Point mutations in a nanobody modelled against a BrnT family toxin

The target was a bacterial BrnT family toxin.

Target sequence: MWVDDLIWMPDIVEKLAAVHEVTQDEVEEVFRNRPRFRFIESGNIQGEDVYSAEGRTDVGRYLAVFFILKSTCQALIISARKMTGRERKRYGRK

Starting nanobody, numbered sequentially along the chain: QVKLEESGGGLVQAGGSLRLSCAASGRTFLIQVMGWFRQTPGKERELVAAIDLDDGDTHYADSVKGRFTISRDNAKSTVYLQMNSLKPEDTAVYYCAASDFEWKFAYWGPGTQVTVSS

The predicted pose of the binder on its target:
Amino acid sequence: MWVDDLIWMPDIVEKLAAVHEVTQDEVEEVFRNRPRFRFIESGNIQGEDVYSAEGRTDVGRYLAVFFILKSTCQALIISARKMTGRERKRYGRK
Amino acid sequence: QVKLEESGGGLVQAGGSLRLSCAASGRTFLIQVMGWFRQTPGKERELVAAIDLDDGDTHYADSVKGRFTISRDNAKSTVYLQMNSLKPEDTAVYYCAASDFEWKFAYWGPGTQVTVSS
Repeated sequence: MWVDDLIWMPDIVEKLAAVHEVTQDEVEEVFRNRPRFRFIESGNIQGEDVYSAEGRTDVGRYLAVFFILKSTCQALIISARKMTGRERKRYGRK
Repeated sequence: QVKLEESGGGLVQAGGSLRLSCAASGRTFLIQVMGWFRQTPGKERELVAAIDLDDGDTHYADSVKGRFTISRDNAKSTVYLQMNSLKPEDTAVYYCAASDFEWKFAYWGPGTQVTVSS
């Protein structure tokens, strides 16, 4: 999977910062730090499928990021949060 | 993003039972926790029961422990509240709620009335 760029909606940026305590910079770090991608669900339209990116920030926070992969290889960010305990255990296995 | 819709409320006599259902639709993969709150006039909403959709852990208010049971059907994105041994003090509007992060409930249903008569 190739992700060339992230698309940010202002209301998502605000919610992530205020409610989830995740910054845009932290999400961008996850995408640079070789995340694990997972298919989540199909969209109704080609180029609208939902994926997750699981990875770490530069300082080692473990995040799960949810995004729509556009046909232009851009990731439209729809949510991000700390990994749950189960997700962290799964992420730590090879 | 996520829509919640309750059903199953109504009028019941003390000692009776009701089963509430809450169906989630939309981007349900975002939901980590679902639960039920209730509100009586003049009071704040209170958590009644909640379930973690990942590990199945449950939480109950002390006032309903042993009488109410929350359960889930992940395939239908639905949670249930089985309410047994109902008392007049259980009378309230019951709201389904969902959290996409750390028990911060961001999604709410319109509510369903439960009335327990003596």

All structures and binding outcomes reported here were computed, not measured.

Step 1. The double mutation Phe101→Asn and Glu102→Gly, in CDR3, gave a lower predicted affinity than the parent sequence, here the starting nanobody. Phe101 had rested against the target's Val19, His20 and Arg81, and Glu102 had formed a salt bridge with its Lys82. The variant could not be placed reliably on the target. An aromatic ring and a charge pair were removed together, so neither loss could be singled out, and the parent was kept.

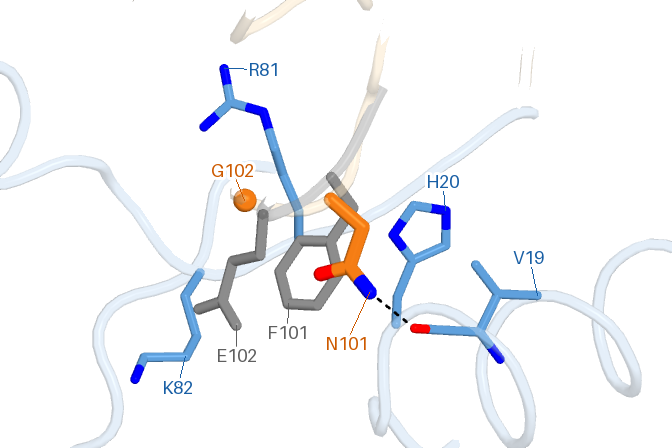
Phe101→Asn and Glu102→Gly beside target Val19, His20, Arg81 and Lys82, with old side chains in gray, new ones in orange and target residues in blue. Throughout, dashed lines are the polar contacts of just the one model drawn; the text counts only contacts that most of the models share.

Step 2. The binder bearing Asp54→Phe, in CDR2, was predicted to bind less well than the parent sequence. Asp54 had engaged the target's helical Arg86 through a salt bridge and a hydrogen bond from its own backbone. No dependable binding mode emerged for the variant. A bulky, nonpolar ring was probably a poor substitute for a small polar group at this site, and Asp54 was retained.

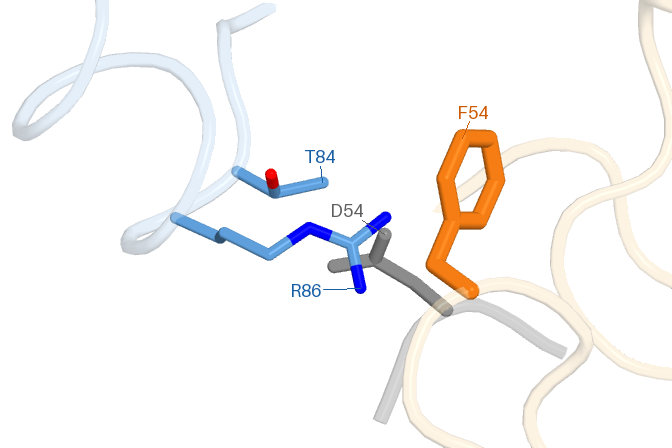
Asp54→Phe with target Thr84 and Arg86.

Step 3. Variant Phe29→Leu, in CDR1, behaved in the model as a compromised binder. Phe29 had covered a largely hydrophobic patch on the target's strands, formed by Ile40, Glu41, Val50, Phe66 and Ile78. With leucine, the position of the nanobody became uncertain. Leucine is also hydrophobic, but it is smaller and lacks a flat face, so it may have filled the patch less completely. The mutation was dropped.

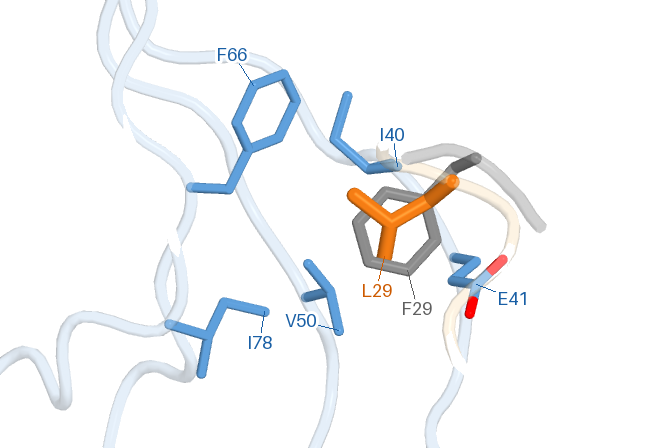
Phe29→Leu with target Ile40, Glu41, Val50, Phe66 and Ile78.

Step 4. With Lys104→Asn, in CDR3, the computed affinity was higher than that of the parent sequence. Lys104 had donated a hydrogen bond to the backbone of the target's Val19, whereas Asn104 only grazed that residue. The contacts therefore did not explain the gain. Removing a long, flexible, positively charged side chain near the helical surface that carries the target's Lys15 may have helped. This variant became the parent.

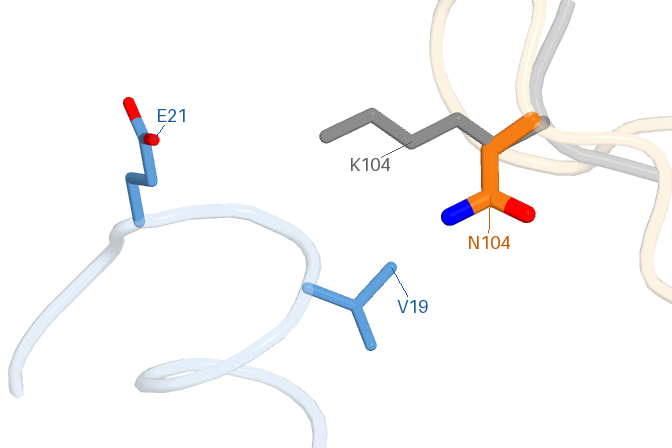
Lys104→Asn with target Val19 and Glu21.

Step 5. The binder bearing Val33→Ile in CDR1 and Phe101→Tyr in CDR3 was predicted to bind better than the parent sequence. Neither valine nor isoleucine at position 33 made a persistent contact with the target. Tyr101 lay against the target's Val19, His20, Arg81 and Lys82, just as Phe101 had in this parent. A hydroxyl group might suit these partly polar surroundings, and the larger isoleucine might support the loop, but no new contact accounted for the result and neither mutation could be credited alone. Both were carried forward.

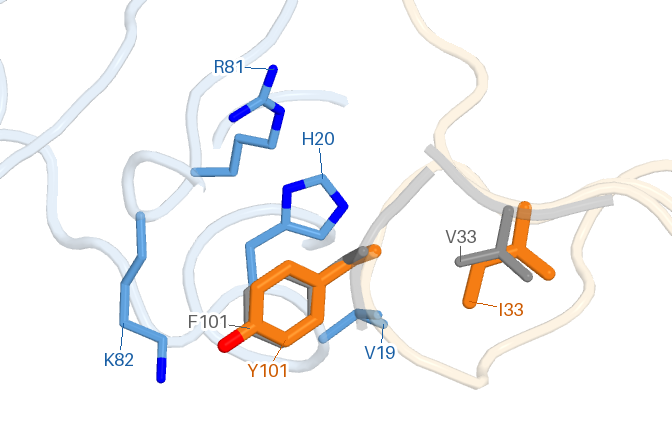
Val33→Ile and Phe101→Tyr with target Val19, His20, Arg81 and Lys82.

Step 6. Variant Asp100→Asn, in CDR3, behaved in the model as a severely compromised binder. Asp100 had formed a salt bridge with the target's helical Lys15, and the variant had no well-defined placement. Asparagine nearly matches aspartate in size and can still form hydrogen bonds, but it is neutral. The result thus pointed to the negative charge as the important feature, and Asp100 was kept.

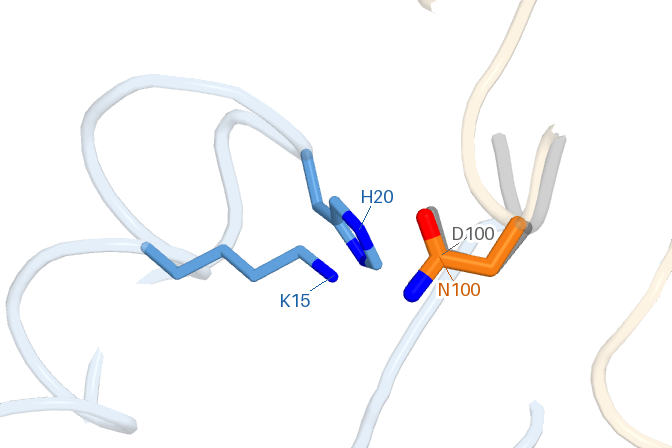
Asp100→Asn, overlaid on the parent's pose, with target Lys15 and His20.

Step 7. For Leu30→Gln, in CDR1, the predicted affinity was far below that of the parent sequence. Leu30 had leaned on the target's Phe66, in the same strand patch that the nanobody's Phe29 covered. The model did not settle on a complex for the variant. A flexible side chain ending in a polar amide was presumably a poorer partner for the aromatic ring than compact, nonpolar leucine. The parent was unchanged.

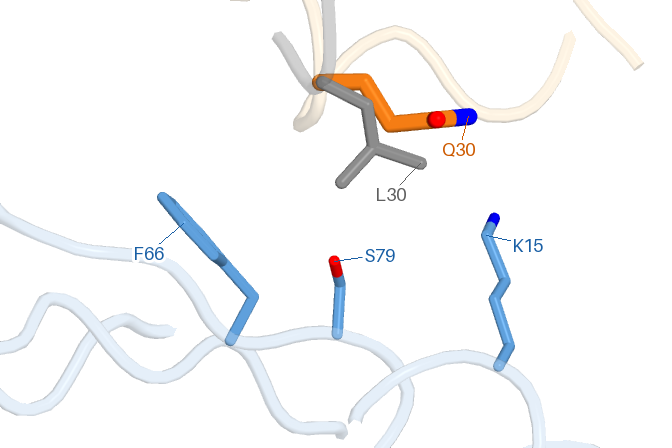
Leu30→Gln with target Lys15, Phe66 and Ser79.

Step 8. The binder bearing Phe29→Arg was expected to bind much more weakly than the parent sequence. The ring that had spanned the target's Ile40, Glu41, Val50, Phe66 and Ile78 was gone, and no reliable pose was found. Arginine could in principle pair with Glu41, but the rest of the patch is nonpolar, and burying a charge there was likely to be costly. Phe29 was retained.

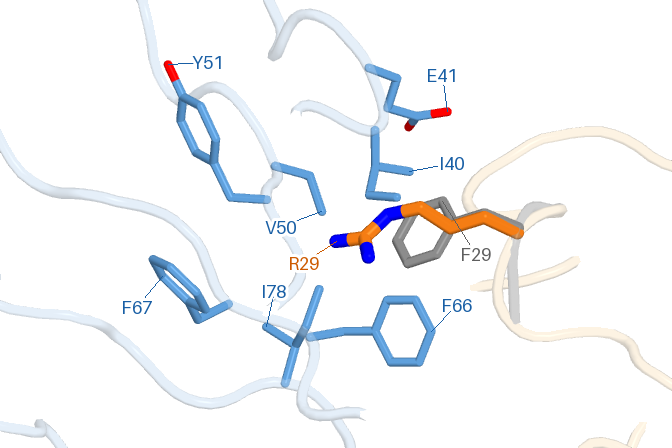
Phe29→Arg, overlaid on the parent's pose, with target residues including Ile40, Glu41, Val50, Phe66 and Ile78.

Step 9. Variant Asp54→Tyr behaved in the model as a much poorer binder than the parent sequence. Asp54 had lain against the target's Arg86, holding it by the salt bridge and the backbone hydrogen bond. The variant could not be positioned with any certainty. As with phenylalanine in step 2, a large ring appeared unsuitable here, and the added hydroxyl did not rescue it. The mutation was discarded.

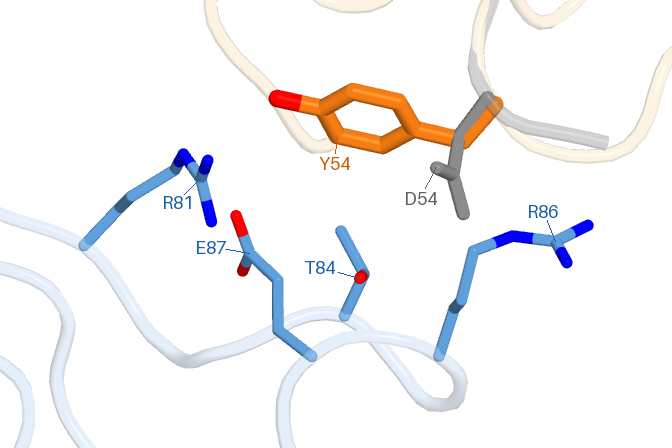
Asp54→Tyr, overlaid on the parent's pose, with target Arg81, Thr84, Arg86 and Glu87.

Step 10. With Gln32→Ile, in CDR1, the predicted affinity rose above that of the parent sequence. Gln32 had rested against the target's Arg81, while Ile32 made only light contact with Arg81 and the loop residue Thr84. The larger change was at the nanobody's Asp54, which lost its salt bridge with Arg86 but gained hydrogen bonds to Thr84 and to the backbone of Arg86. The benefit may therefore have been indirect, with the shorter, branched side chain letting CDR2 sit differently. It also suggested that the Asp54 salt bridge was dispensable when hydrogen bonds replaced it. The variant became the parent.

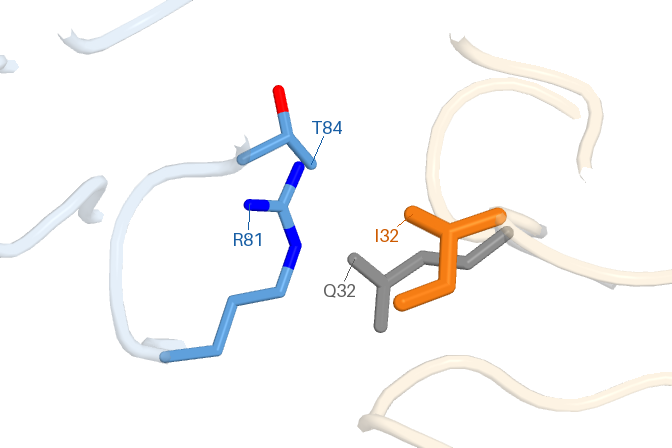
Gln32→Ile with target Arg81 and Thr84.

Step 11. The binder bearing Phe29→Tyr was predicted to bind about as well as the parent sequence. Tyr29 kept the contacts with the target's Ile40, Glu41, Val50 and Phe66, although not the one with Ile78. Set beside the leucine and arginine variants, this suggested that the patch called for an aromatic ring and could accommodate a hydroxyl without benefiting from it. Phe29 remained in the parent.

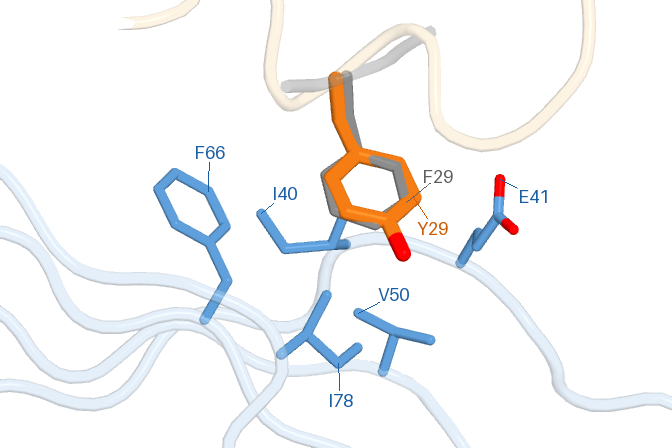
Phe29→Tyr with target Ile40, Glu41, Val50, Phe66 and Ile78.

Step 12. Variant Leu30→Met behaved in the model as a greatly weakened binder. Leu30 had contacted the target's Phe66, but Met30 lay against Ser79 instead. Hydrophobicity alone was apparently not enough. Methionine and glutamine are both longer than leucine and lack its branch at the gamma carbon, so that compact shape was probably what fitted against Phe66. Leu30 was kept.

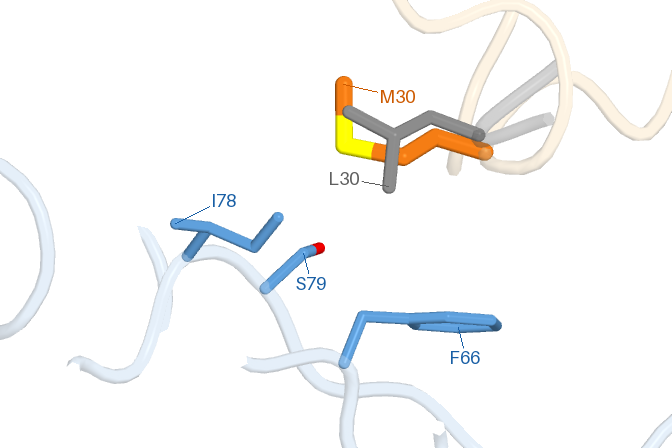
Leu30→Met with target Phe66, Ile78 and Ser79.

Step 13. For Tyr101→Asn, the computed affinity exceeded that of the parent sequence. Tyr101 had lain against the target's helical Val19 and His20. Asn101 kept the His20 contact and added a hydrogen bond to the Val19 backbone, suggesting that a small amide able to reach the main chain served better than a ring. Asn101 had also been part of the unfavorable pair in step 1. This cast suspicion on Glu102→Gly and the loss of its salt bridge with the target's Lys82, although the parent sequences differed and that mutation was not tested alone. Asn101 was carried forward.

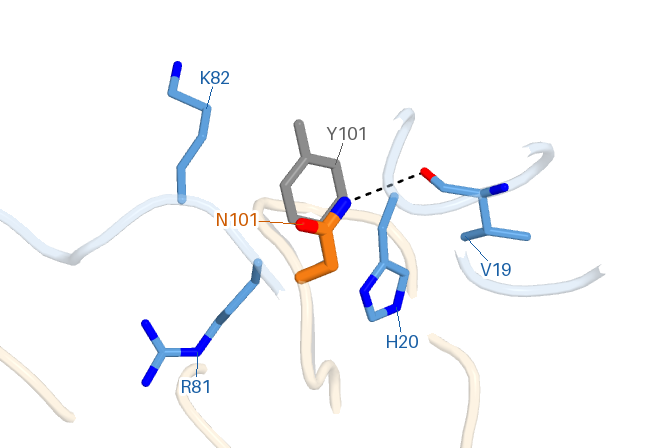
Tyr101→Asn with target Val19, His20, Arg81 and Lys82.

Step 14. The binder bearing Asp100→Gly was predicted to bind far less well than the parent sequence. Asp100 had made both a salt bridge with the target's Lys15 and a hydrogen bond with its His20. Glycine has no side chain to make either and may also loosen the loop, and the variant yielded no trustworthy complex. Together with step 6, this supported a need for the carboxylate, which was retained.

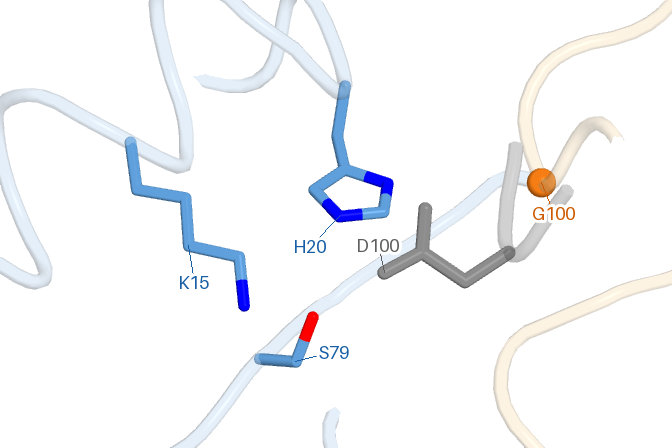
Asp100→Gly with target Lys15, His20 and Ser79.

Step 15. Variant Tyr107→Arg, in CDR3, behaved in the model as a severely impaired binder. Tyr107 had formed a hydrogen bond with the target's Lys15, the residue also held by the nanobody's Asp100. The binding mode of the variant was unresolved. Arginine cannot accept a hydrogen bond from lysine, and its positive charge would probably repel it. The parent was unchanged.

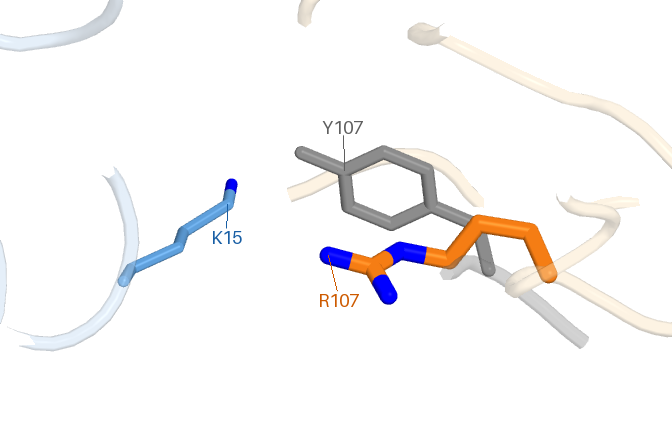
Tyr107→Arg with target Lys15.

Step 16. With Asp54→Val, the predicted affinity fell far below that of the parent sequence. Val54 still touched the target's Thr84 and Arg86 and kept the hydrogen bond from its own backbone to Arg86. However, the hydrogen bonds that aspartate had made to Thr84 and to the Arg86 backbone were lost, as was the contact between the nanobody's Asn104 and the target's Val19. Because valine is small, bulk alone could not explain the losses at position 54, and the polar group itself seemed to matter. Asp54 was kept.

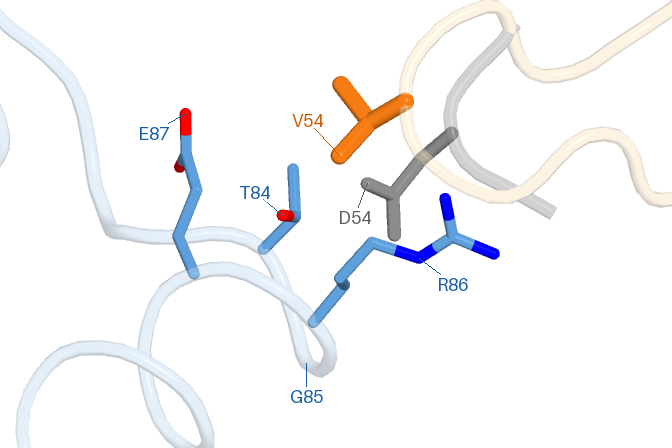
Asp54→Val with target Thr84, Gly85, Arg86 and Glu87.

Step 17. The binder bearing Asp54→Tyr, now in a parent sequence containing Ile32 and Asn101, was again expected to bind much more weakly than its parent. This time a pose was obtained. Tyr54 formed hydrogen bonds with the target's Arg81 and Glu87, lay against Thr84, Arg86 and Glu87, and kept its backbone hydrogen bond to Arg86, while the nanobody's Ile32 gained contact with Thr84. As with valine, the hydrogen bonds to Thr84 and the Arg86 backbone disappeared, along with the Asn104 contact with Val19. The new interactions apparently did not make up for those of the short carboxylate, and the mutation was discarded.

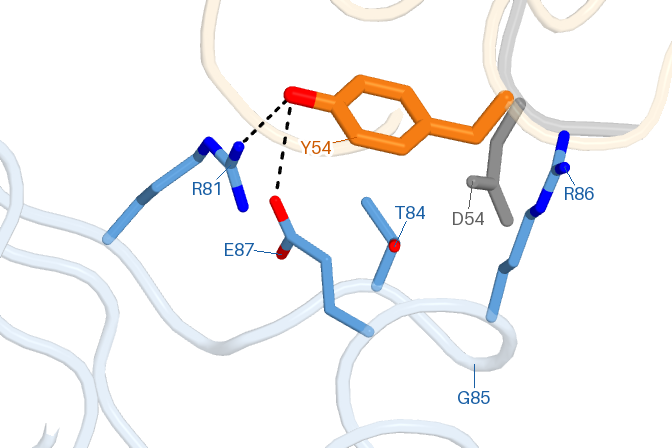
Asp54→Tyr with target Arg81, Thr84, Gly85, Arg86 and Glu87.

Step 18. Variant Tyr107→Met behaved in the model as a weaker binder than the parent sequence. Met107 made no lasting contact with the target, so the hydrogen bond to Lys15 was lost. The nanobody's Asn101 also lost its hydrogen bond to the Val19 backbone, and Asn104 no longer touched Val19. Tyr107 may thus have helped to seat CDR3 as a whole against the helical surface. It was retained.

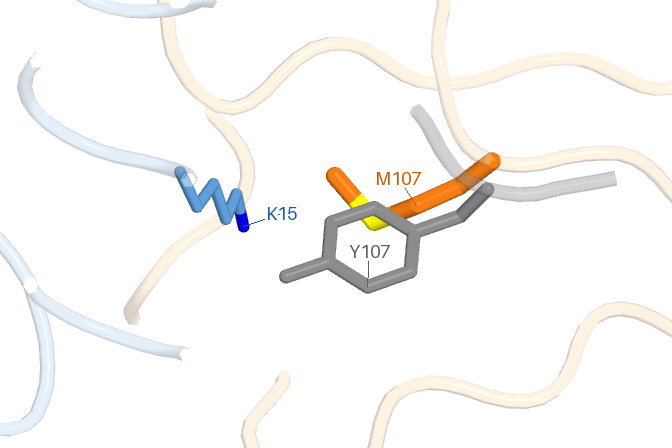
Tyr107→Met with target Lys15.

The best design was that of step 13, which differed from the starting nanobody by Gln32→Ile, Val33→Ile, Phe101→Asn and Lys104→Asn. Its predicted binding was far better than that of the start, and its interface was modelled with confidence.

Final sequence: QVKLEESGGGLVQAGGSLRLSCAASGRTFLIIIMGWFRQTPGKERELVAAIDLDDGDTHYADSVKGRFTISRDNAKSTVYLQMNSLKPEDTAVYYCAASDNEWNFAYWGPGTQVTVSS

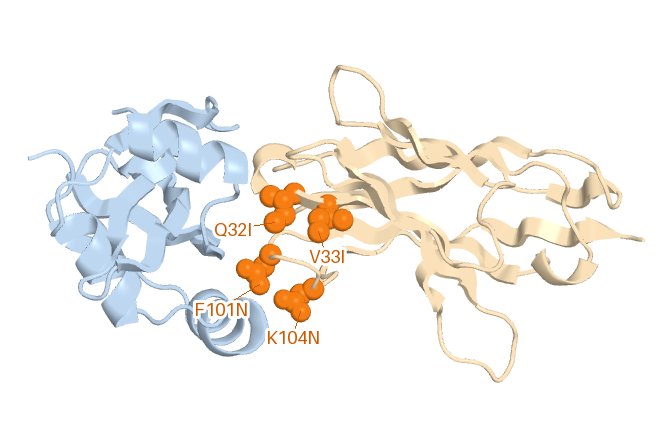
The whole final complex, with the target in pale blue, the nanobody in pale orange and the side chains that differ from the start as orange spheres.

Overall, the predictions favored a binder that met three regions of the target with different chemistry. On the hydrophobic strand patch, they favored an aromatic ring at nanobody position 29, either phenylalanine or tyrosine, and leucine at position 30 against the target's Phe66. At the target's Lys15, Val19 and His20, they favored the negative charge of Asp100, the hydrogen-bonding ring of Tyr107, and small neutral amides at positions 101 and 104. At the target's Thr84 and Arg86, they favored the short carboxylate of Asp54, with isoleucine nearby at position 32. The Glu102 salt bridge with the target's Lys82 appeared worth keeping on indirect evidence. The contribution of Ile33 was not isolated, and Arg27, which touched the target's Ile78, was never varied.

The predictions disfavored a smaller aliphatic or a charged side chain at position 29, and longer, more flexible ones at position 30. They also disfavored removing the charge at position 100, placing an aromatic or nonpolar residue at position 54, and replacing Tyr107, especially with a positive charge facing the target's Lys15.